Fitting a minibinder to a PqqD family protein

A binder for this bacterial PqqD family protein has a mixed surface to deal with. The site offers greasy side chains that favor burial, a strand whose backbone can take hydrogen bonds, and charged groups that are costly to pull out of water unless they find a partner. One small protein has to accommodate all of these at once.

The target sequence: MALKKGNKENFLDYVPKHNDLYPYEKKENGRIEVRVHNRGLFFRLTQILLKKPKYSYIELDEFGSFVWEQIDGTRDVYEIGKQVKRQFGEKAEPLYERLSQYIKILRRNSFIVYMNKK

The starting binder, 87 residues long: SKMEELLKKFLKILEELLKILEEELKKAKESGDEEAAKFYEKLVNDLKNFMTPYRVALDGFENSFVFGITQVVKPFPFGGNITVPFQ

In silico complex, binder last:
């Protein structure tokens, strides 16, 4: 624990939580599928004219699905990373670089929120 | 890839539209036009929702060394899928 809590490591202290606007389910193959409810004016125009589906789905790979399940609104990114390392070992490397980028992608797309940050 | 480039061009067009709508929203708020502000705020939010599957797909392509996203299902009107290639 000695030096990981510097300013550069502040993101590892973030605590992600699933955004309830995006329900999910675990498929038979073990992968998480996140549902996006297409709605609003732009969706309705494309639904009527081009038959755009009401729902879109985001399928996560094995690592992404595991990380998704570790996100519970109480674990910080550092703790999630420890679980990823335990599960996948060296396959996860470079662990915190990849994990942090994945979580930022989830936040950018509003699939999660941070409990202790904006 | 050809899909990645198509997504970039498509989202660029939508992002320019989003900027225009956000500028109109700003103008409406500054002028105190409450009805216009509600109208443009709804359009901004609706466009952001519409963009989400495509933004997720592009994020997957641009960050292919990052595990996490393998495909977007039913992002297009005709039901095609976008598969993120192996890293």
């Amino acid at each position: 624990m000695a030096l990981k809590k510097g300013n550069k490591e502040n993101f590892l202290d973030y605590v992600p939580k699933h955004n309830d606007l995006y329900p999910y389910e675990k498929k038979e193959n073990g992968r998480i599928e996140v549902r996006v409810h297409n709605r609003g004016l732009f969706f309705r125009l494309t639904q009527i004219l081009l038959k755009k589906p009401k729902y879109s789905y985001i399928e996560l790979d094995e690592f992404g699905s595991f990380v998704w399940e570790q996100i519970d609104g109480t674990r910080d990114v550092y703790e999630i990373g420890k679980q990823v390392k335990r599960q996948f070992g060296e396959k996860a490397e470079p662990l915190y670089e990849r994990l942090s980028q994945y979580i930022k992608i989830l936040r950018r797309n509003s699939f999660i929120v941070y409990m202790n940050k904006k | 890839s050809k899909m990645e480039e198509l997504l970039k061009k498509f989202l660029k067009i939508l992002e320019e539209l989003l900027k225009i709508l956000e500028e109109e929203l700003k103008k409406a708020k500054e002028s105190g036009d409450e009805e216009a502000a509600k109208f443009y705020e709804k359009l901004v939010n609706d466009l952001k929702n519409f963009m989400t599957p495509y933004r997720v797909a592009l994020d997957g392509f641009e960050n292919s060394f990052v595990f996490g996203i393998t495909q977007v299902v039913k992002p297009f009107p005709f039901g095609g899928n976008i598969t993120v290639p192996f890293q």

All the structures and binding outcomes here come from computer prediction, and none has been measured.

At the start, the binder's second helix runs from target F42 across to target I105 and R108. A loop then leads into a strand that pairs with the target's backbone at Y57 and E59. Each step makes a few swaps in the best design so far and is compared with it. Because the swaps come in groups, an outcome belongs to the whole group.

Step 1. What do P53->V, I69->L and F78->V do to the predicted strength of the complex?

Result: They weaken it greatly. Binder P53, in the second helix, rests against target S56, while loop residues I69 and F78 only graze the target. The variant has no reliable docked position, so it is unclear why such modest chemical changes cost so much. The starting design stays.

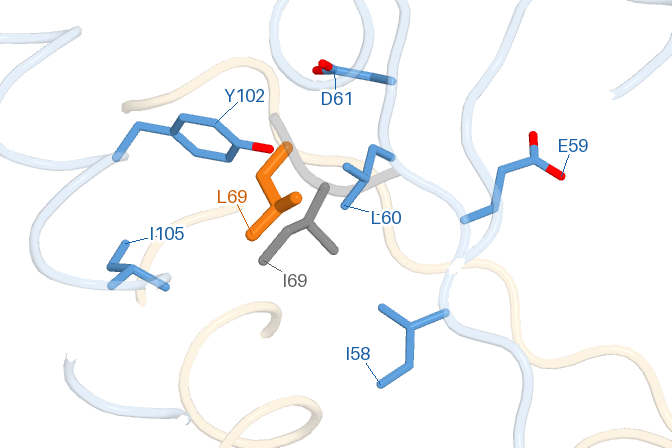
I69->L near target I58, E59, L60 and D61, with the old side chain gray, the new one orange and target residues blue. These views use one predicted model apiece and draw its polar contacts as dashes; only those that persist from model to model count as bonds in the text.

Step 2. If the binder carried G68->H and P77->G, would its predicted binding get stronger?

Result: No, it would stay about the same. In the loop, H68 keeps the glycine's backbone pairing with target D61 and adds packing against target F63, G64 and Y102. G77 gives up the proline's hold on target L50, K51 and K52. Gain and loss may cancel, and neither swap is kept.

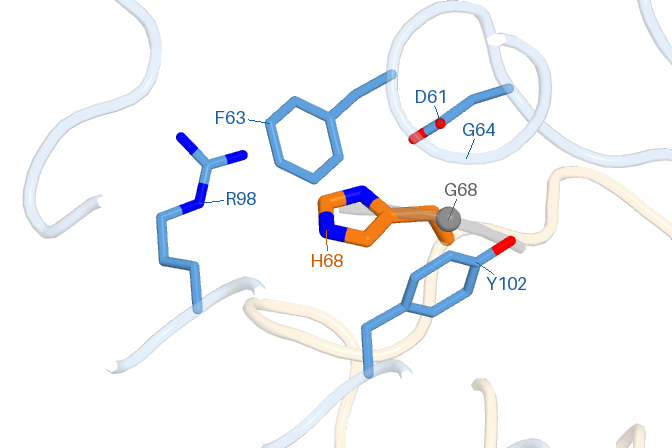
G68->H beside target D61, F63, G64 and Y102.

Step 3. With L21->T, I69->L and Q71->M, would the modelled complex be more or less stable?

Result: Less stable. Binder L21 and I69 lie at the fringe of the interface, but strand residue Q71 hydrogen-bonds to target E59 through both backbone and side chain. Methionine lacks that polar amide, a plausible cost, though the variant cannot be placed with confidence. The swaps are dropped.

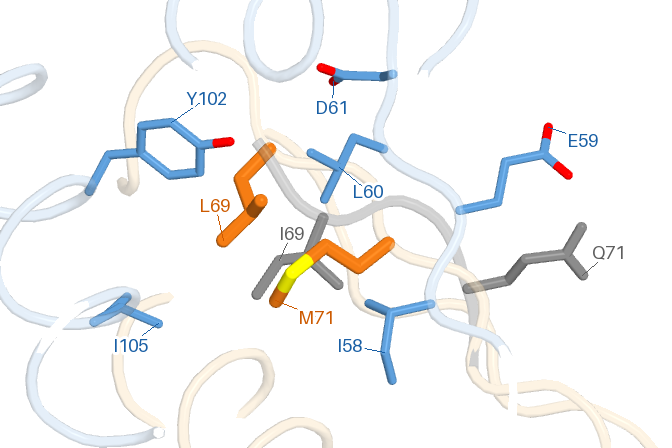
Q71->M and I69->L along target I58, E59, L60 and D61.

Step 4. Do T52->S and G68->S make this a weaker binder in the prediction?

Result: Yes, much weaker, with no dependable pose. Binder T52, in the second helix, packs against target V36 and F111, and serine removes its methyl group. Position 68 accepted histidine in step 2, so lack of room there is a poor explanation. Lost hydrophobic contact at 52 is a reasonable guess. The starting design remains.

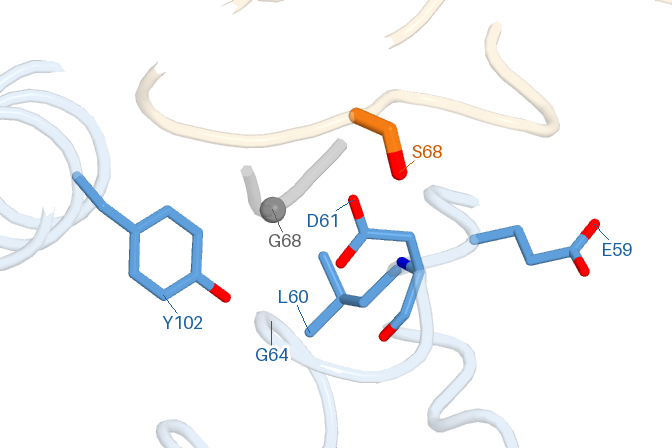
G68->S near target E59, L60 and D61, with the variant laid onto the earlier pose.

Step 5. True or false: L43->Y and R55->P weaken predicted binding.

Result: True, by a wide margin. Both sit in the second helix, where binder L43 touches target L41 and binder R55 lies against target R108. Proline removes a repulsion between like charges, but it has no backbone NH and may disrupt the helix. No trustworthy pose emerges to check this, and the pair is discarded.

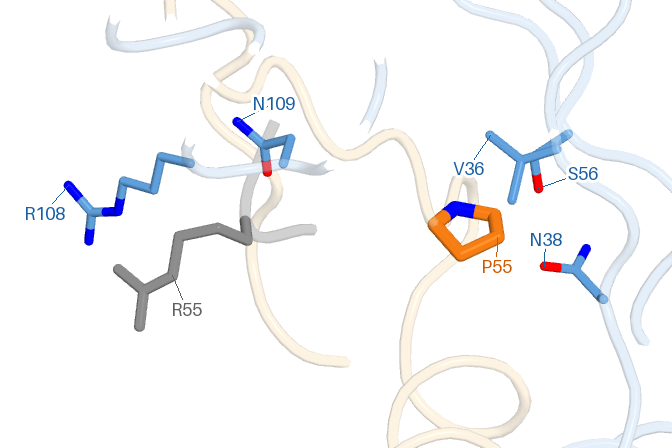
R55->P near target R108 and N109, with the variant laid onto the earlier pose.

Step 6. What do L43->R, F50->H and F78->Y do to the computed strength of the complex?

Result: They weaken it. Binder F50, also in the second helix, packs on target F42, T46 and K52. Histidine there and arginine at 43 bring polarity to a largely greasy patch, which probably suits it poorly, while position 78 had little contact to lose. The new pose is uncertain, and nothing carries forward.

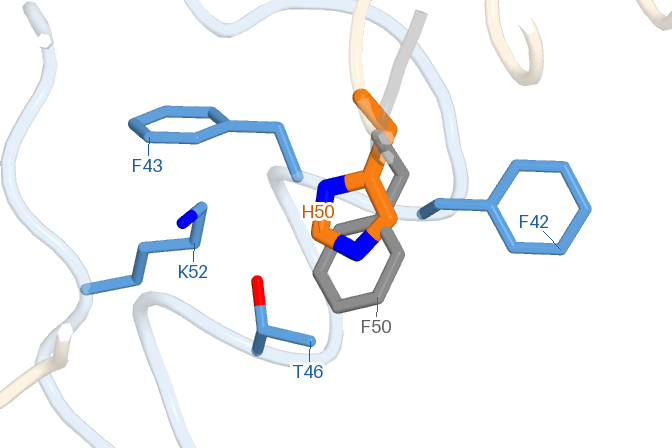
F50->H beside target F42, F43, T46 and K52.

Step 7. Would P75->N and P77->Y give stronger predicted binding?

Result: No, it would hardly change. At the end of the binder's strand, position 75 trades a backbone hydrogen bond to target K52 for packing on target P53. Y77 retains only target L50 among the proline's partners, while binder K74 gains a salt bridge to target E33. The contacts reshuffle without net benefit, so the starting design stays.

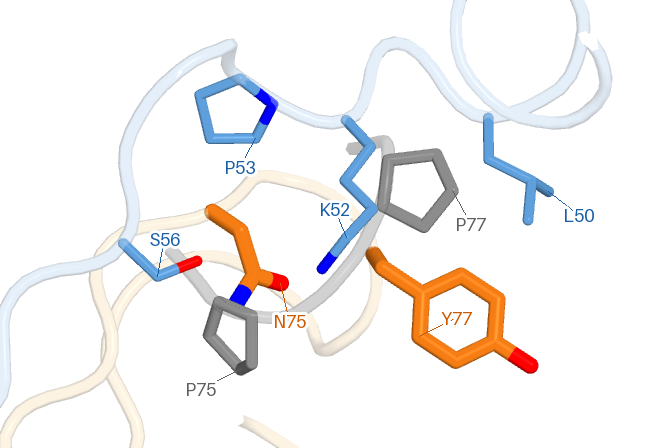
P75->N and P77->Y near target L50, K52 and P53, with the old binder laid onto the new pose.

Step 8. If T52->I and F67->I went into the binder, would the predicted complex be more or less stable?

Result: More stable. I52 keeps contact with target F111 and exchanges target V36 for Y22. A larger hydrophobic side chain plausibly suits those aromatic rings, which also fits the loss with serine in step 4. In the loop, I67 leaves the phenylalanine's partners, target F63, V67 and R98, and settles on target I105. This becomes the best design so far.

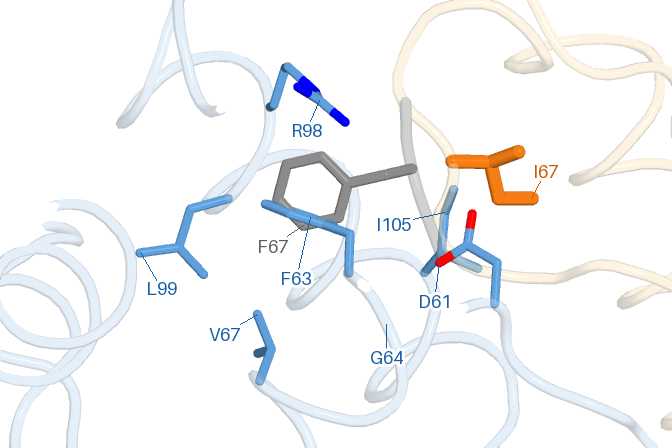
F67->I among target F63, V67, R98 and I105.

Step 9. Do V73->I and K74->L make the binder weaker in the model?

Result: Yes, weaker. Strand residue 73 still pairs with and packs on target Y57, and 74 scarcely meets the target either way, so local contacts explain little. Farther off, binder N49 and Y54 lose hydrogen bonds to target R39 and K52, respectively, which may contribute. Both swaps are set aside.

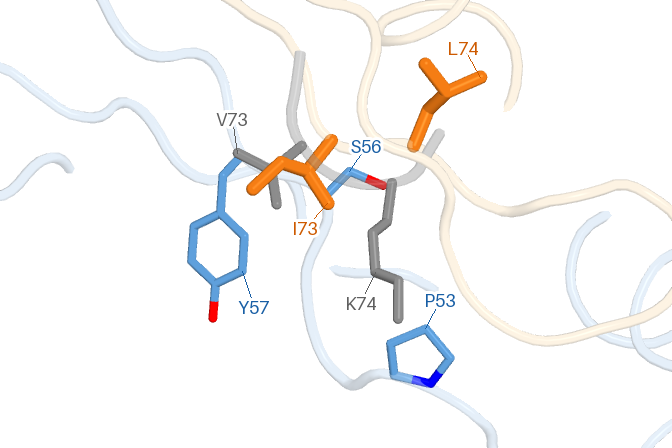
V73->I and K74->L beside target P53, S56 and Y57.

Step 10. True or false: L43->A and F50->Y lower the predicted affinity.

Result: False, they raise it. Y50 keeps an aromatic ring against target F42, F43 and K52, although it leaves target T46, and A43 lets go of target L41. Meanwhile binder L14 reaches target F42, and binder D46 forms a salt bridge with target R39. The benefit may lie in this wider resettling. Both swaps join the best design so far.

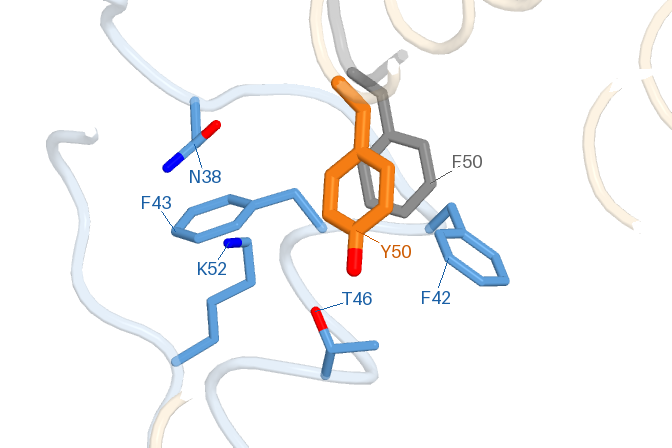
F50->Y among target F42, F43, T46 and K52.

Step 11. What do A43->L and N49->E do to the modelled strength of the complex?

Result: They weaken it. L43 regains target L41. Binder N49, in the second helix, was hydrogen-bonding to target Y22, R39 and the backbone of H37. Glutamate keeps Y22 and forms a salt bridge with R39, but the H37 bond goes, as does binder D46's bridge to R39. The two acids may be competing for one arginine. Neither swap is kept.

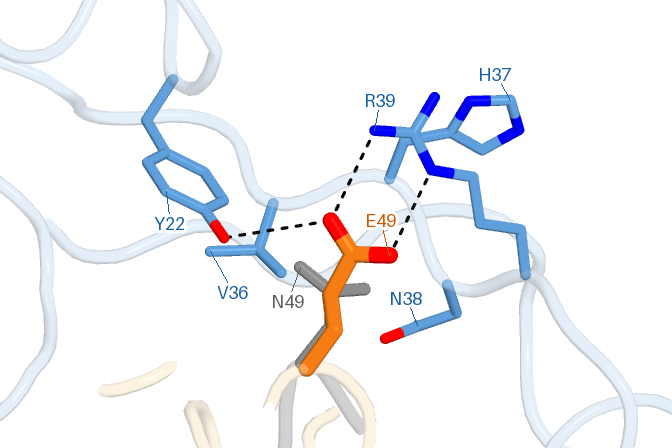
N49->E beside target Y22, H37 and R39.

Step 12. If the binder carried A43->L, K74->M and P85->K, would its expected binding get stronger?

Result: Yes, it would. The swapped residues offer little explanation: L43 brushes target L41 and F42, M74 brushes target S56, and K85, in the second strand, makes no lasting contact. Elsewhere, binder D46 gains packing on target F42, Y50 on target T46, and P75 on target N38. This is now the best design so far, and the return of leucine suggests that N49->E was the trouble in step 11.

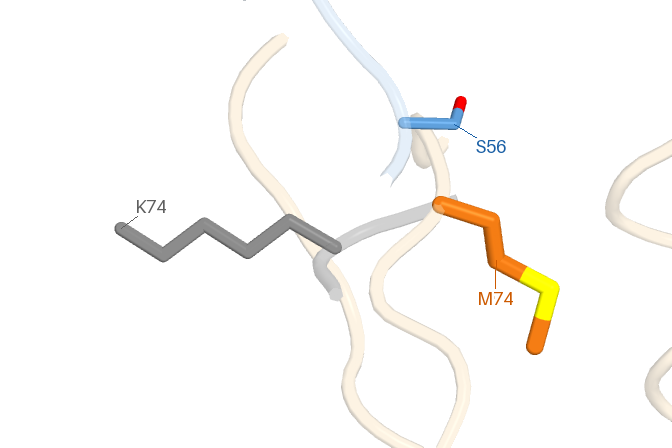
K74->M near target S56, with the old binder laid onto the new pose.

Step 13. With Y50->W and R55->A, would the computed complex be more or less stable?

Result: Far less stable. Tryptophan still packs on target F42 and F43 but loses the hydrogen bond that Y50 now makes to target T46. Alanine gives up R55's packing on target R108 and its hydrogen bonds to that residue's backbone and to target N109. The arginine seems useful despite the like charge next to it. The step 12 design stays.

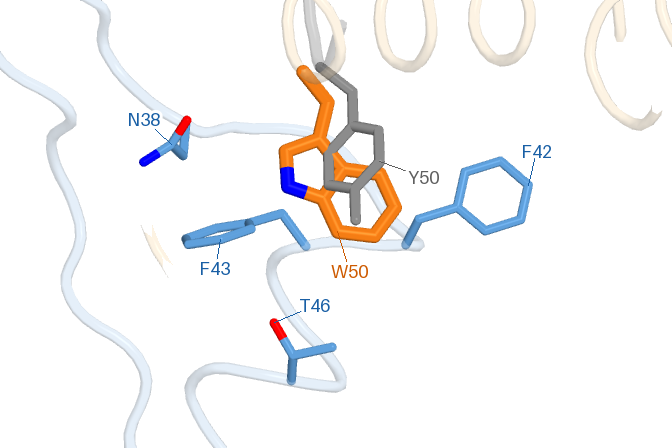
Y50->W against target F42, F43 and T46.

Step 14. Do V72->Y and F76->S make this a weaker binder, as predicted?

Result: Yes, far weaker. In the binder's strand, V72 packs on target I58 and the backbone of F76 bonds to target Q47. Tyrosine may be too bulky for the valine's place, and serine may support the strand less well, but the variant docks too uncertainly to tell. The pair is dropped.

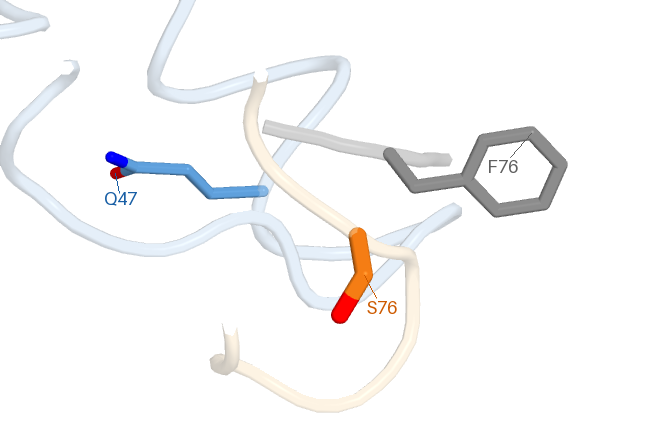
F76->S near target Q47.

Step 15. True or false: Y50->F, T70->I and M74->L weaken modelled binding.

Result: True. F50 preserves the packing but cannot hydrogen-bond to target T46. In the strand, I70 keeps its backbone pairing with target E59 and adds packing on target L60 and D61, yet loses the threonine's bond to target R31. Position 74 stays peripheral. The missing hydroxyls are a likely cost, and the swaps are not kept.

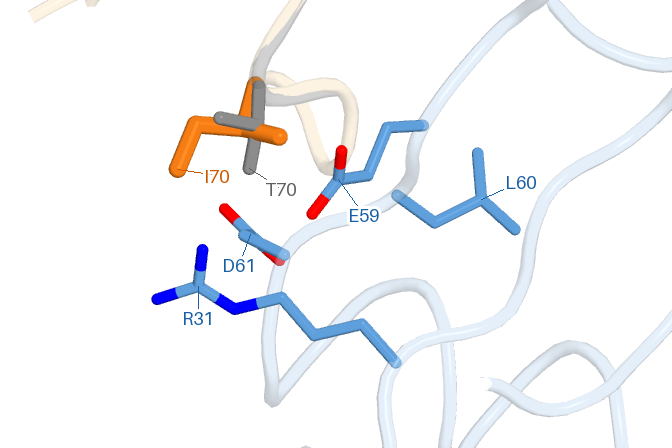
T70->I beside target R31, E59, L60 and D61.

Step 16. What do R55->F and T70->D do to the predicted strength of the complex?

Result: They weaken it sharply, leaving no convincing pose. Phenylalanine cannot replace the arginine's hydrogen bonds to target R108 and N109. Aspartate might pair with target R31, but it would also put a negative charge next to target E59. Either change could hurt, and the best design so far is unchanged.

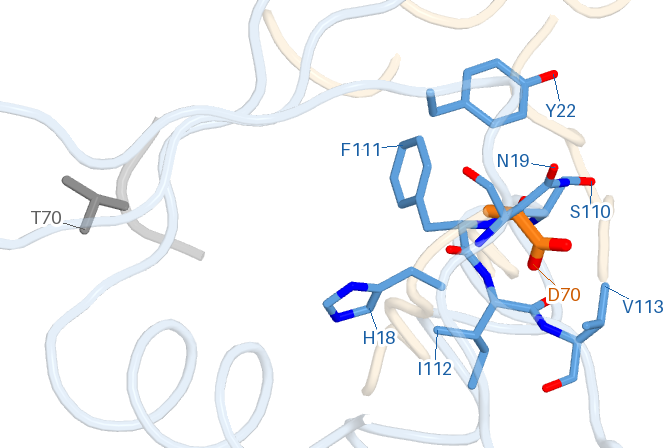
T70->D, with the variant laid onto the earlier pose and target H18, N19, Y22 and F111 drawn.

Step 17. Would L21->R and V73->S make the computed binding stronger?

Result: No, it would weaken instead. R21, in the first helix, loses the leucine's faint touch on target F42. S73 keeps its contacts with target Y57, but binder Y50 loses both its packing and its hydrogen bond with target T46. Removing hydrophobic side chains may loosen the binder's own structure, an indirect effect the contacts cannot confirm. The swaps are discarded.

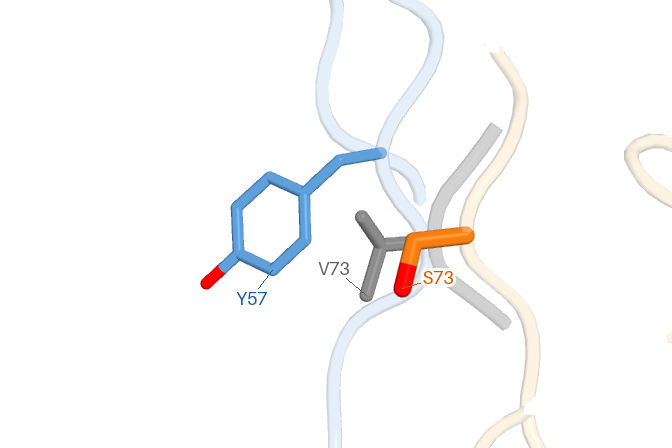
V73->S beside target Y57.

The best design overall is the one from step 12, predicted to bind far better than the start and with a confidently modelled interface. It carries F50->Y, T52->I, F67->I, K74->M and P85->K.

Its sequence: SKMEELLKKFLKILEELLKILEEELKKAKESGDEEAAKFYEKLVNDLKNYMIPYRVALDGFENSFVIGITQVVMPFPFGGNITVKFQ

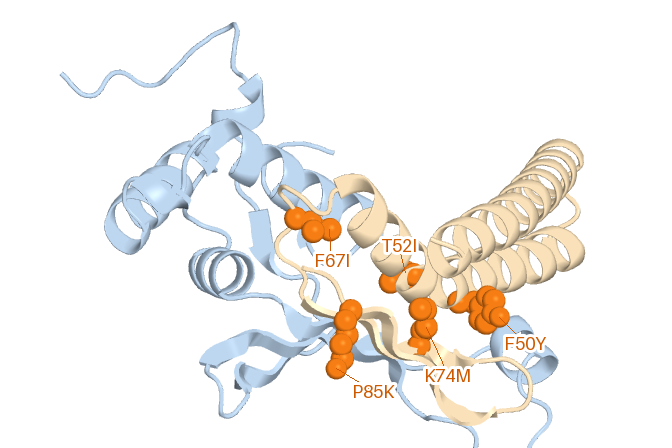
The final complex, with the target pale blue, the binder pale orange and side chains that differ from the start as orange spheres.

So what does this target want? The predictions favor hydrophobic cover for target F42 from binder L17, L47 and Y50, with the tyrosine's hydroxyl available to target T46. They favor aliphatic side chains at binder 52, 56 and 67, facing target Y22, F111, I58 and I105. Around these sit polar partners: binder D46 for target R39, N49 for the backbone of target H37, and R55 and D59 for target R108 and N109.

They also favor an intact binder strand from 70 to 73, paired with target E59 and Y57, with threonine at 70, glutamine at 71 and valines at 72 and 73. The changes to be wary of are replacing R55, putting an acid at 49 or 70, shrinking 52, and adding bulk at 72. Each was tried only alongside other swaps, so these cautions are inferences, but together they point to snug hydrophobic packing that leaves the surrounding hydrogen bonds in place.